# Nanobody substitutions against the YoeB mRNA interferase

A loop tyrosine, offering both an aromatic ring and a hydrogen-bonding hydroxyl, marked one end of the binding site on the putative mRNA interferase YoeB from Ferruginivarius sediminum. The site continued across several strands to the start of a helix. The binder was a 122-residue nanobody, numbered sequentially rather than by an antibody scheme.

Target sequence: MRRVEFSSVARRQLARVAKKRPELLSAVFESVADLRLDPFGGLNKPEPLRGSYQGYWSIRLNKKDRLVYTVADDSILVYSVEGHYNDH

Starting nanobody: QVQLQESGGGLVQAGGSLRLSCAASGNISEDNPMGWYRQAPGKEREFVASIIGEHTTYYADSVKGRFTISRDNAKNTVYLQMNSLKPEDTAVYYCAVNLGPNPRNPEDFLYWGQGTQVTVSS

The predicted pose of the binder on its target:
């Protein structure tokens, strides 16, 4: 089972989310638990990202927010937990 | 801008070890991938290893189990510990950084060092 790491971006977002958006924090925790079991499939329906984020994946947390992550050999790096990926 | 300086290359017998260092100057985040590529004479530059933060690592299949990448974010320095060296590892080793998120694609790594020679004799 892979370790889960958080980027510096994600860590700053989680600090804010913990104070101001507790429902999103719950969604992040549930999604991370599911990713450790199956980072490429399952009920999360992850979508691969394109452009400068090629190699990263996205799962939906709610209407506005996505969890963006990439999978390494021994770990999953959560890059961001708040906001929406925009490949422009 | 970002400047990269490699050190630690040299001549070593097969089976030996070397540790490469790459000190970066400039505005680099721990979320920016840093890594190592190598180029042997007459060959294309190839991926060796990269790291995001201090714990998210990627390796080429040819070096897994023998090489270890590490990073000290406080010093903006990345290291490559090369063990069980083979003559096939002989190359110029380049340090690189990507100011975007991709850990592997060399076209996304915009800043490169001048390289350090590693020569492994049989």
């Amino acid at each position: 089972m892979r370790r889960v790491e958080f980027s510096s971006v994600a860590r700053r977002q989680l600090a804010r989310v913990a104070k101001k958006r507790p429902e999103l924090l719950s969604a992040v925790f549930e999604s991370v638990a599911d990713l450790r079991l199956d980072p490429f499939g399952g009920l999360n329906k992850p979508e691969p990202l394109r452009g400068s984020y090629q190699g990263y994946w996205s799962i939906r947390l709610n209407k506005k927010d996505r969890l963006v992550y990439t999978v390494a050999d021994d770990s999953i790096l959560v890059y961001s937990v708040e906001g929406h990926y925009n490949d422009h | 801008q970002v400047q990269l300086q490699e050190s630690g290359g040299g001549l070593v017998q097969a089976g030996g070890s070397l540790r490469l260092s790459c000190a970066a100057s400039g505005n680099i985040s721990e979320d920016n991938p840093m890594g190592w590529y190598r180029q042997a004479p007459g060959k294309e530059r190839e991926f060796v290893a990269s790291i995001i933060g201090e714990h998210t690592t990627y390796y080429a299949d040819s070096v897994k189990g023998r090489f270890t990448i590490s990073r000290d974010n406080a010093k903006n320095t990345v290291y490559l510990q090369m063990n069980s060296l083979k003559p096939e590892d002989t190359a110029v080793y380049y340090c690189a950084v990507n100011l975007g998120p991709n850990p592997r694609n060399p076209e996304d790594f915009l800043y490169w060092g001048q390289g350090t020679q590693v020569t492994v004799s049989s």

All structures and binding effects here were computed, and would need experiments to confirm them. Each trial changed the nanobody and was compared with the parent sequence, the best design up to that point. Residues belong to the nanobody unless marked as the target's.

## Trial 1: p.Glu54Asn + p.Asp108Phe

Neither Glu54 in CDR2 nor Asp108 in CDR3 had a steady contact with the target. Replacing them was computed to be strongly unfavorable. The variant had no reliable binding pose, which the original contacts did not explain.

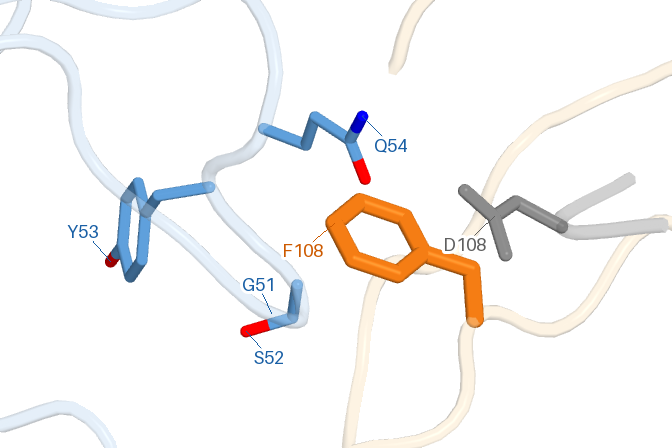
The p.Asp108Phe substitution overlaid on the parent pose near target Gly51 to Gln54, with the old side chain gray, the new one orange and target residues blue. These views use one predicted model apiece and draw its polar contacts as dashes; the description keeps to bonds found in a majority of the models.

## Trial 2: p.Glu54Asn + p.His55Ser

Glu54 made no lasting contact, while its CDR2 neighbor His55 packed against target Glu5 and formed a backbone hydrogen bond to target Arg3. The pair was predicted to impair binding, and the placement became uncertain. Serine may have been too small to replace the ring, although Asn54, shared with trial 1, was also suspect.

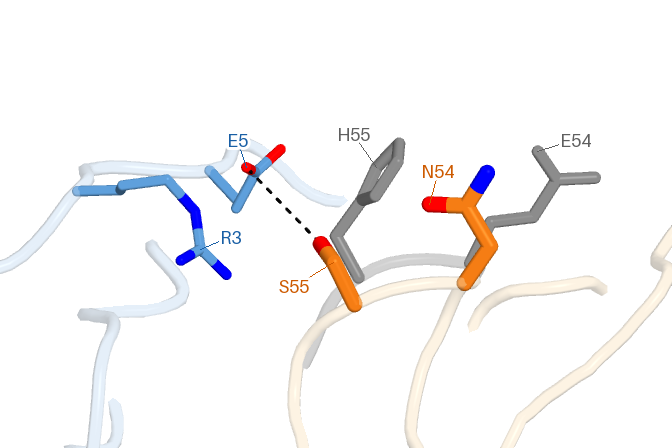
The p.His55Ser and p.Glu54Asn substitutions with target Arg3 and Glu5.

## Trial 3: p.Glu30Ile + p.Asp31Thr

In CDR1, Glu30 lay against target Ser8 and formed a salt bridge with target Arg11. Asp31 touched target Ser7 and hydrogen-bonded to target Ser8 and the backbone of target Ser8 and Val9. A large predicted loss followed, with no dependable pose. Aspartate suits the exposed backbone NH groups at the start of a helix, and threonine probably capped them less well.

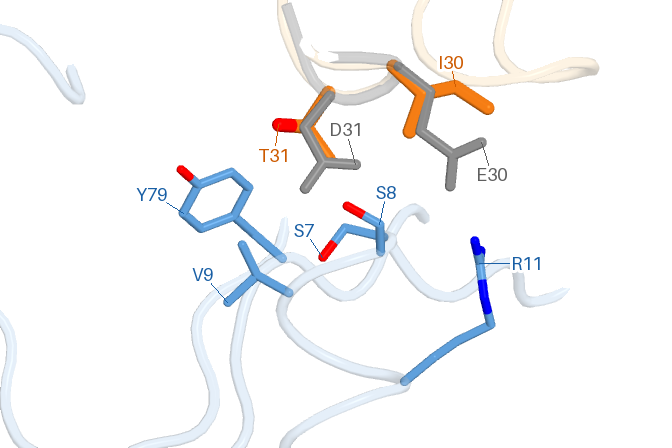
The p.Asp31Thr and p.Glu30Ile substitutions overlaid on the parent pose, with target Ser7, Ser8, Val9 and Arg11.

## Trial 4: p.Thr56Gly + p.Tyr58Glu

In CDR2, Thr56 rested on target Leu77, while Tyr58 covered target Val71 and Ala72 and hydrogen-bonded to target Thr70. These substitutions were expected to reduce affinity sharply. No convincing complex emerged, plausibly because they removed packing and put a charge beside nonpolar side chains.

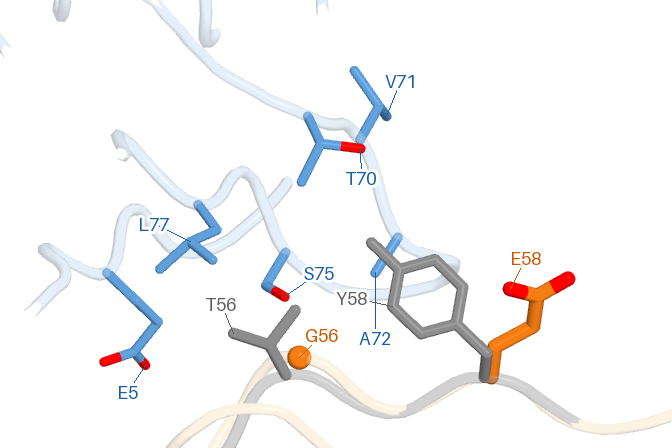
The p.Tyr58Glu and p.Thr56Gly substitutions overlaid on the parent pose, with target Thr70, Val71, Ala72 and Leu77.

## Trial 5: p.Tyr58Phe + p.Leu110Gln

Tyr58 met target Thr70, Val71 and Ala72, whereas Leu110 in CDR3 had no steady contact. This combination was predicted to improve binding greatly and became the parent sequence.

Phe58 packed on target Ala72 without the hydrogen bond to target Thr70, Gln110 stayed clear of the target, and Pro101 gained packing on target Tyr79. The hydroxyl may have cost more to bury than its bond repaid, though an indirect contribution from Gln110 could not be excluded.

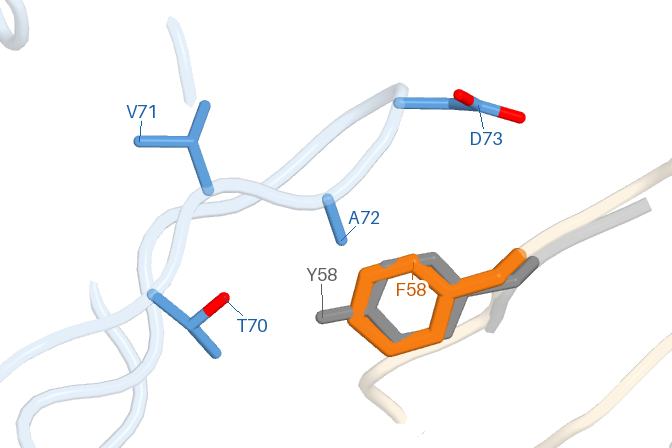
The p.Tyr58Phe substitution with target Thr70 to Asp73.

## Trial 6: p.Asp31Asn + p.Pro101Asp

Asp31 bound the start of the target helix. Pro101 in CDR3 nestled against target Ser52, Tyr53, Tyr56 and Tyr79, with a backbone hydrogen bond to target Tyr56. Changing both was predicted to be very harmful, and left the pose unresolved. Removing the charge at the helix or introducing one among the tyrosines could each have been responsible.

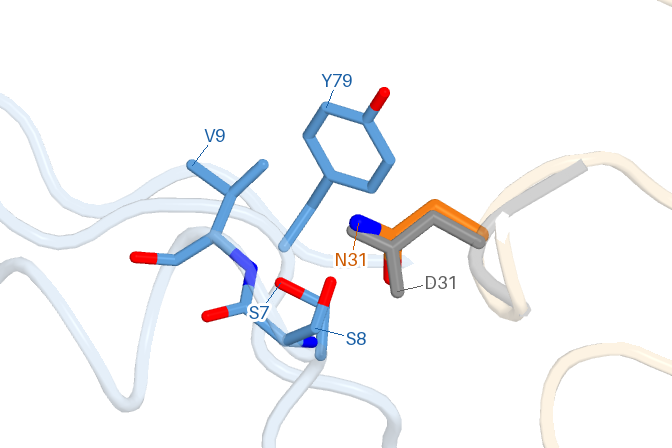
The p.Asp31Asn substitution overlaid on the parent pose, with target Ser7, Ser8, Val9 and Tyr79.

## Trial 7: p.Ser29Asn + p.Phe58Tyr

Ser29 in CDR1 only grazed target Ser8, and Phe58 packed on target Ala72. The result was a large predicted loss. Asn29 made no steady contact, Tyr58 recovered its bond to target Thr70, and Pro101 lost target Tyr79. This mirrored trial 5 with Gln110 still present, pointing toward the hydroxyl as a liability, although Asn29 also differed.

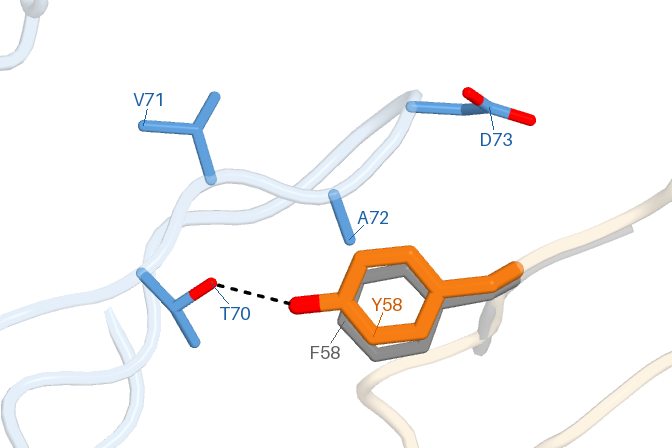
The p.Phe58Tyr substitution with target Thr70 to Asp73.

## Trial 8: p.Glu30Thr + p.Asp108Phe

Glu30 contacted target Ser8 and paired with target Arg11, while Asp108 now brushed target Ser52. The two substitutions were expected to enhance affinity and were carried forward.

Thr30 gave up the salt bridge and only skimmed target Ser8, while Phe108 packed on target Gly51 and Ser52. In CDR2, His55 lost its bond to target Arg3, but Glu54, His55 and Thr56 each gained a backbone hydrogen bond to target Glu5. These bonds and the new aromatic packing may have outweighed the salt bridge. Phe108 had also appeared in trial 1, so its value seemed to depend on the accompanying residues.

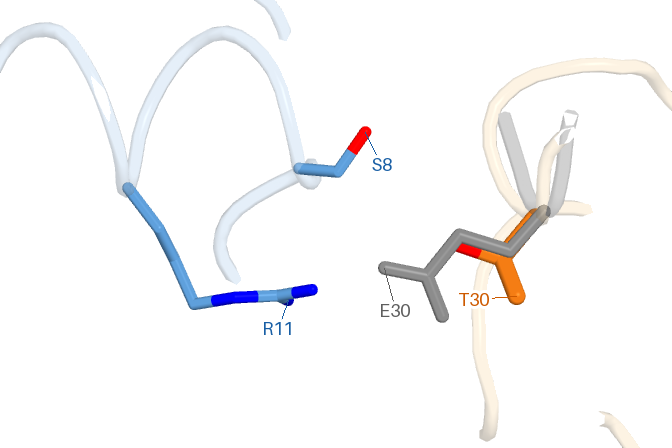
The p.Glu30Thr substitution with target Ser8 and Arg11.

## Trial 9: p.Pro101Val + p.Asn102Ile

Pro101 sat among the target's tyrosines, and Asn102 hydrogen-bonded to the backbone of target Ser52 and Gln54. The exchange was computed to be highly unfavorable, yielding no credible pose. Nonpolar bulk alone was apparently insufficient, since valine lacks proline's rigid ring and isoleucine's side chain cannot form hydrogen bonds.

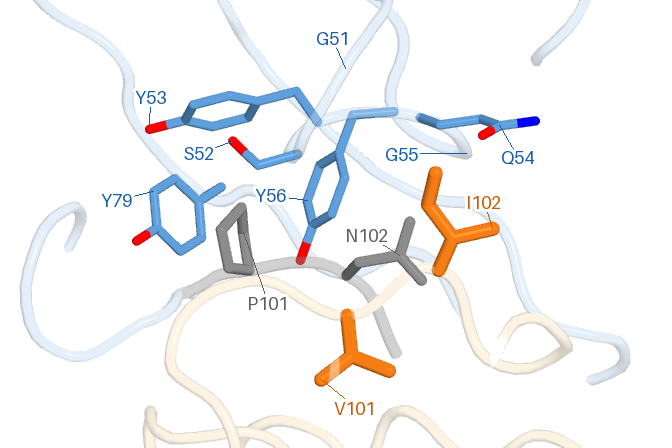
The p.Pro101Val and p.Asn102Ile substitutions overlaid on the parent pose, with target Gly51 to Tyr56 and Tyr79.

## Trial 10: p.Glu54Arg + p.Asn102Leu

Glu54 bonded through its backbone to target Glu5, and Asn102 held the backbone of target Ser52 and Gln54. Binding was predicted to be severely impaired. Arg54 kept the backbone bond, but Leu102 merely packed on target Tyr53 and Gln54. His55 also lost its packing on target Glu5, and Pro101 on target Ser52. As in trial 9, the loop seemed to need a polar partner at position 102, though the charge reversal may have contributed.

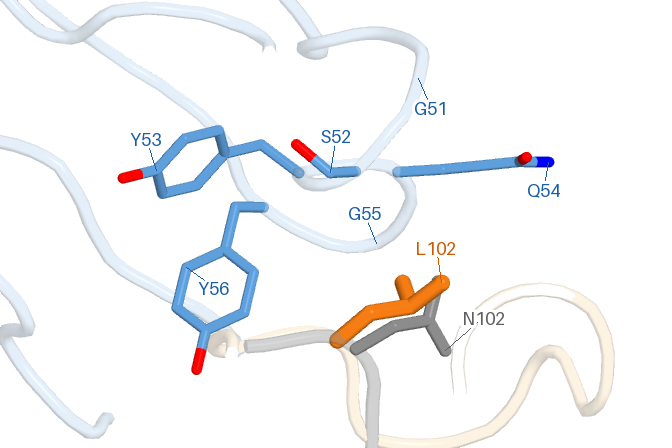
The p.Asn102Leu substitution with target Gly51 to Tyr56.

## Trial 11: p.Thr30Glu + p.Phe58Tyr

Thr30 lightly touched target Ser8, and Phe58 lay on target Val71 and Ala72. Restoring both starting residues was expected to reduce affinity greatly. The salt bridge to target Arg11 and the hydrogen bonds to target Thr70 and Arg3 returned, while all three CDR2 backbone bonds to target Glu5 disappeared. The two sets of polar contacts appeared to compete, with the predictions preferring those to target Glu5.

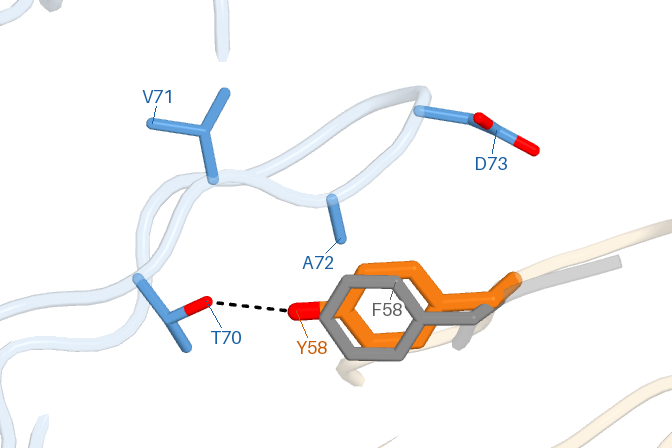
The p.Phe58Tyr substitution with target Thr70 to Asp73.

## Trial 12: p.Asp31Tyr + p.Phe58Thr

Asp31 hydrogen-bonded to target Ser8 and Val9, while Phe58 covered target Val71 and Ala72. This pair was predicted to be very harmful, and the nanobody could not be placed reliably. Tyrosine was probably a poor helix cap, and threonine too short to replace the ring.

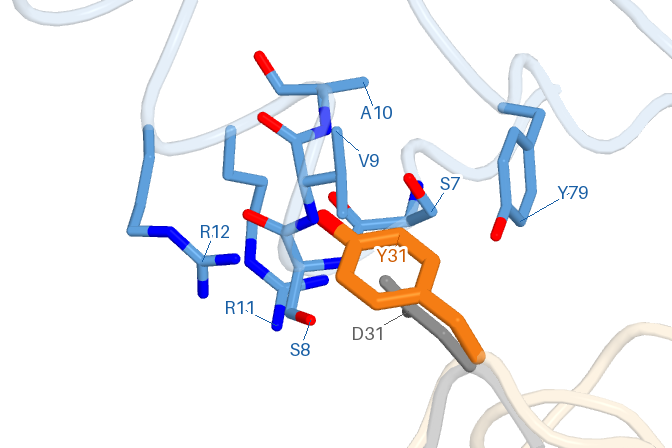
The p.Asp31Tyr substitution overlaid on the parent pose, with target Ser7 to Arg12 and Tyr79.

## Trial 13: p.Glu54Arg + p.Thr56Phe

Both Glu54 and Thr56 made backbone bonds to target Glu5. Thr56 also formed further hydrogen bonds to target Glu5 and Ser75 and packed on target Leu77. Their replacement brought a large predicted loss.

Phe56 spread across target Thr70 to Ala72 and Ser75 to Leu77, but the hydrogen bonds vanished. Arg54 had no steady contact, His55 lost target Glu5, and Phe58 lost target Val71. The larger ring may have pushed CDR2 off the strand, a cost that broader packing did not repay.

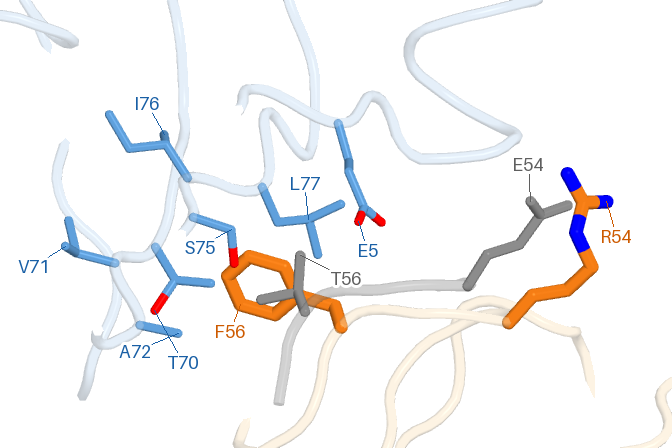
The p.Thr56Phe and p.Glu54Arg substitutions with target Glu5, Thr70 to Ala72 and Ser75 to Leu77.

## Trial 14: p.Pro103Val + p.Asn105Leu

In CDR3, Pro103 made only glancing contact with target Gln54 and Tyr56, as did Asn105 with target Gln54. The substitutions were computed to be favorable and joined the parent sequence. Val103 packed on target Tyr56, Leu105 packed on target Gln54, and Asn102 gained a hydrogen bond to the backbone of target Ser52. Together, the aliphatic side chains probably filled loose space while preserving the loop's polar contacts.

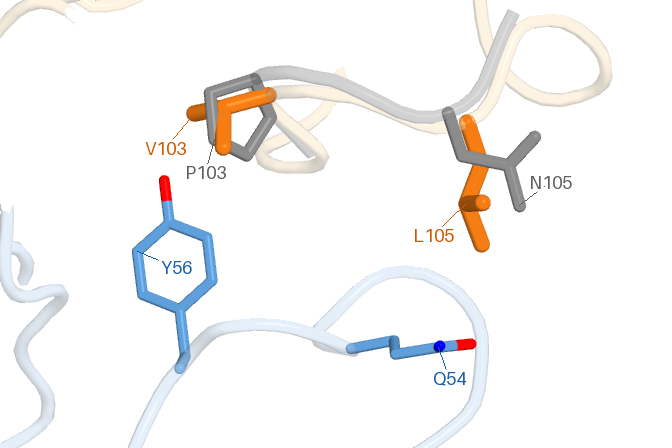
The p.Pro103Val and p.Asn105Leu substitutions with target Gln54 and Tyr56.

## Trial 15: p.Thr30Ser + p.Ile52Pro

Thr30 skimmed target Ser8, and Ile52 in CDR2 packed on target Leu77 and Tyr79. The variant was predicted to bind far more weakly and had no trustworthy pose. Proline was the likelier cause, since it could both distort CDR2 and reduce its hydrophobic contact.

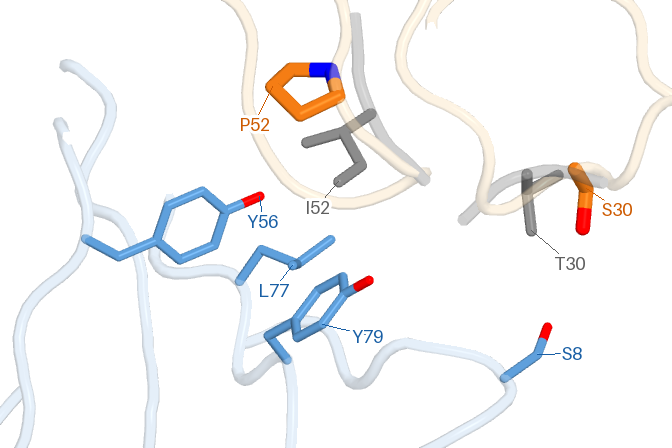
The p.Ile52Pro and p.Thr30Ser substitutions overlaid on the parent pose, with target Ser8, Tyr56, Leu77 and Tyr79.

## Trial 16: p.Gly53Leu + p.Phe58Asp

Gly53 in CDR2 lay just within reach of target Glu5 and Leu77, while Phe58 now covered target Thr70, Val71 and Ala72. Replacing them was computed to be strongly unfavorable. Leu53 packed on target Glu5, Ser7 and Leu77, but Asp58 made no steady contact. Ile52 lost target Tyr79, and Val103 lost target Tyr56. Aspartate likely suited the nonpolar patch poorly, and leucine may have wedged the surfaces apart.

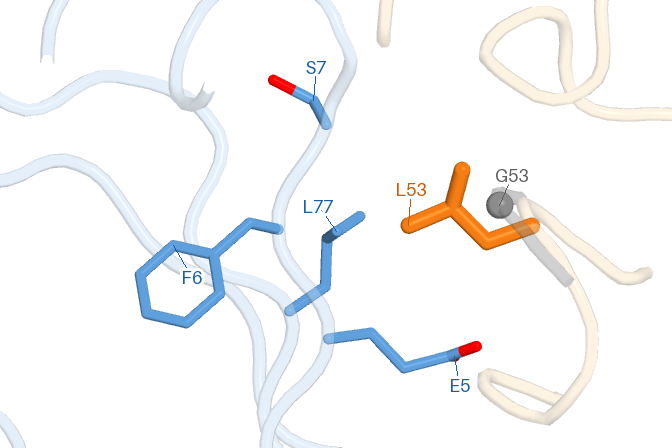
The p.Gly53Leu substitution with target Glu5, Phe6, Ser7 and Leu77.

## Trial 17: p.Thr56Phe + p.Pro101Tyr

Thr56 engaged target Glu5, Ser75 and Leu77, and Pro101 fitted against target Ser52, Tyr53, Tyr56 and Tyr79. Aromatic rings at both positions were expected to reduce affinity steeply. No well-defined pose remained, perhaps because both sites were already snugly filled.

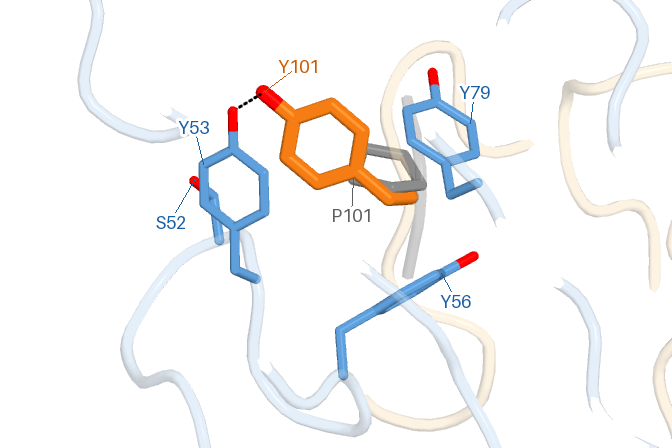
The p.Pro101Tyr substitution overlaid on the parent pose, with target Ser52, Tyr53, Tyr56 and Tyr79.

## The resulting design

The best design came from trial 14 and carried p.Glu30Thr + p.Tyr58Phe + p.Pro103Val + p.Asn105Leu + p.Asp108Phe + p.Leu110Gln. It showed a large predicted gain over the starting nanobody, with a confidently modelled interface.

Final nanobody: QVQLQESGGGLVQAGGSLRLSCAASGNISTDNPMGWYRQAPGKEREFVASIIGEHTTFYADSVKGRFTISRDNAKNTVYLQMNSLKPEDTAVYYCAVNLGPNVRLPEFFQYWGQGTQVTVSS

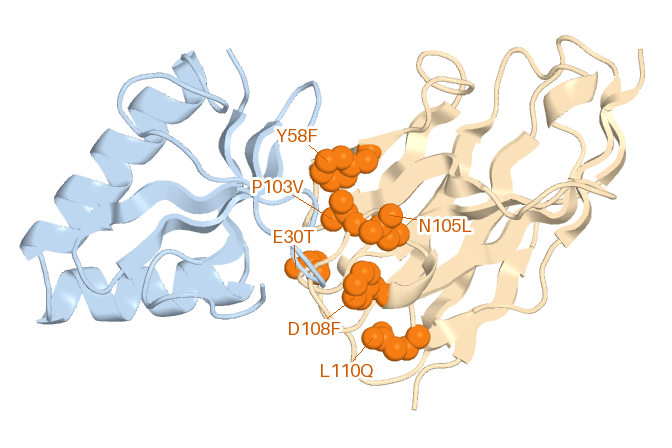
The whole final complex, with the target pale blue, the nanobody pale orange and side chains that differ from the start as orange spheres.

## What this target wants from a binder

Because substitutions came in pairs, preferences at single positions remained inferences. At the target helix, the predictions favored Asp31 as a small, charged cap. Along the target strands, they favored CDR2 backbone bonds to target Glu5, a small hydroxyl-bearing residue at 56, and nonpolar Ile52 and Phe58. Framework Lys64, never varied, kept a salt bridge to target Asp73.

At the target loop, they favored compact Pro101 among the tyrosines and Asn102 bonded to the backbone, surrounded by hydrophobic Val103, Leu105 and Phe108.

The predictions argued against replacing Asp31, Pro101 or Asn102, putting an aromatic ring at 56 or proline at 52, and adding a hydroxyl or negative charge at 58. An extra salt bridge or broader packing was not favored when it came at the expense of the bonds to target Glu5.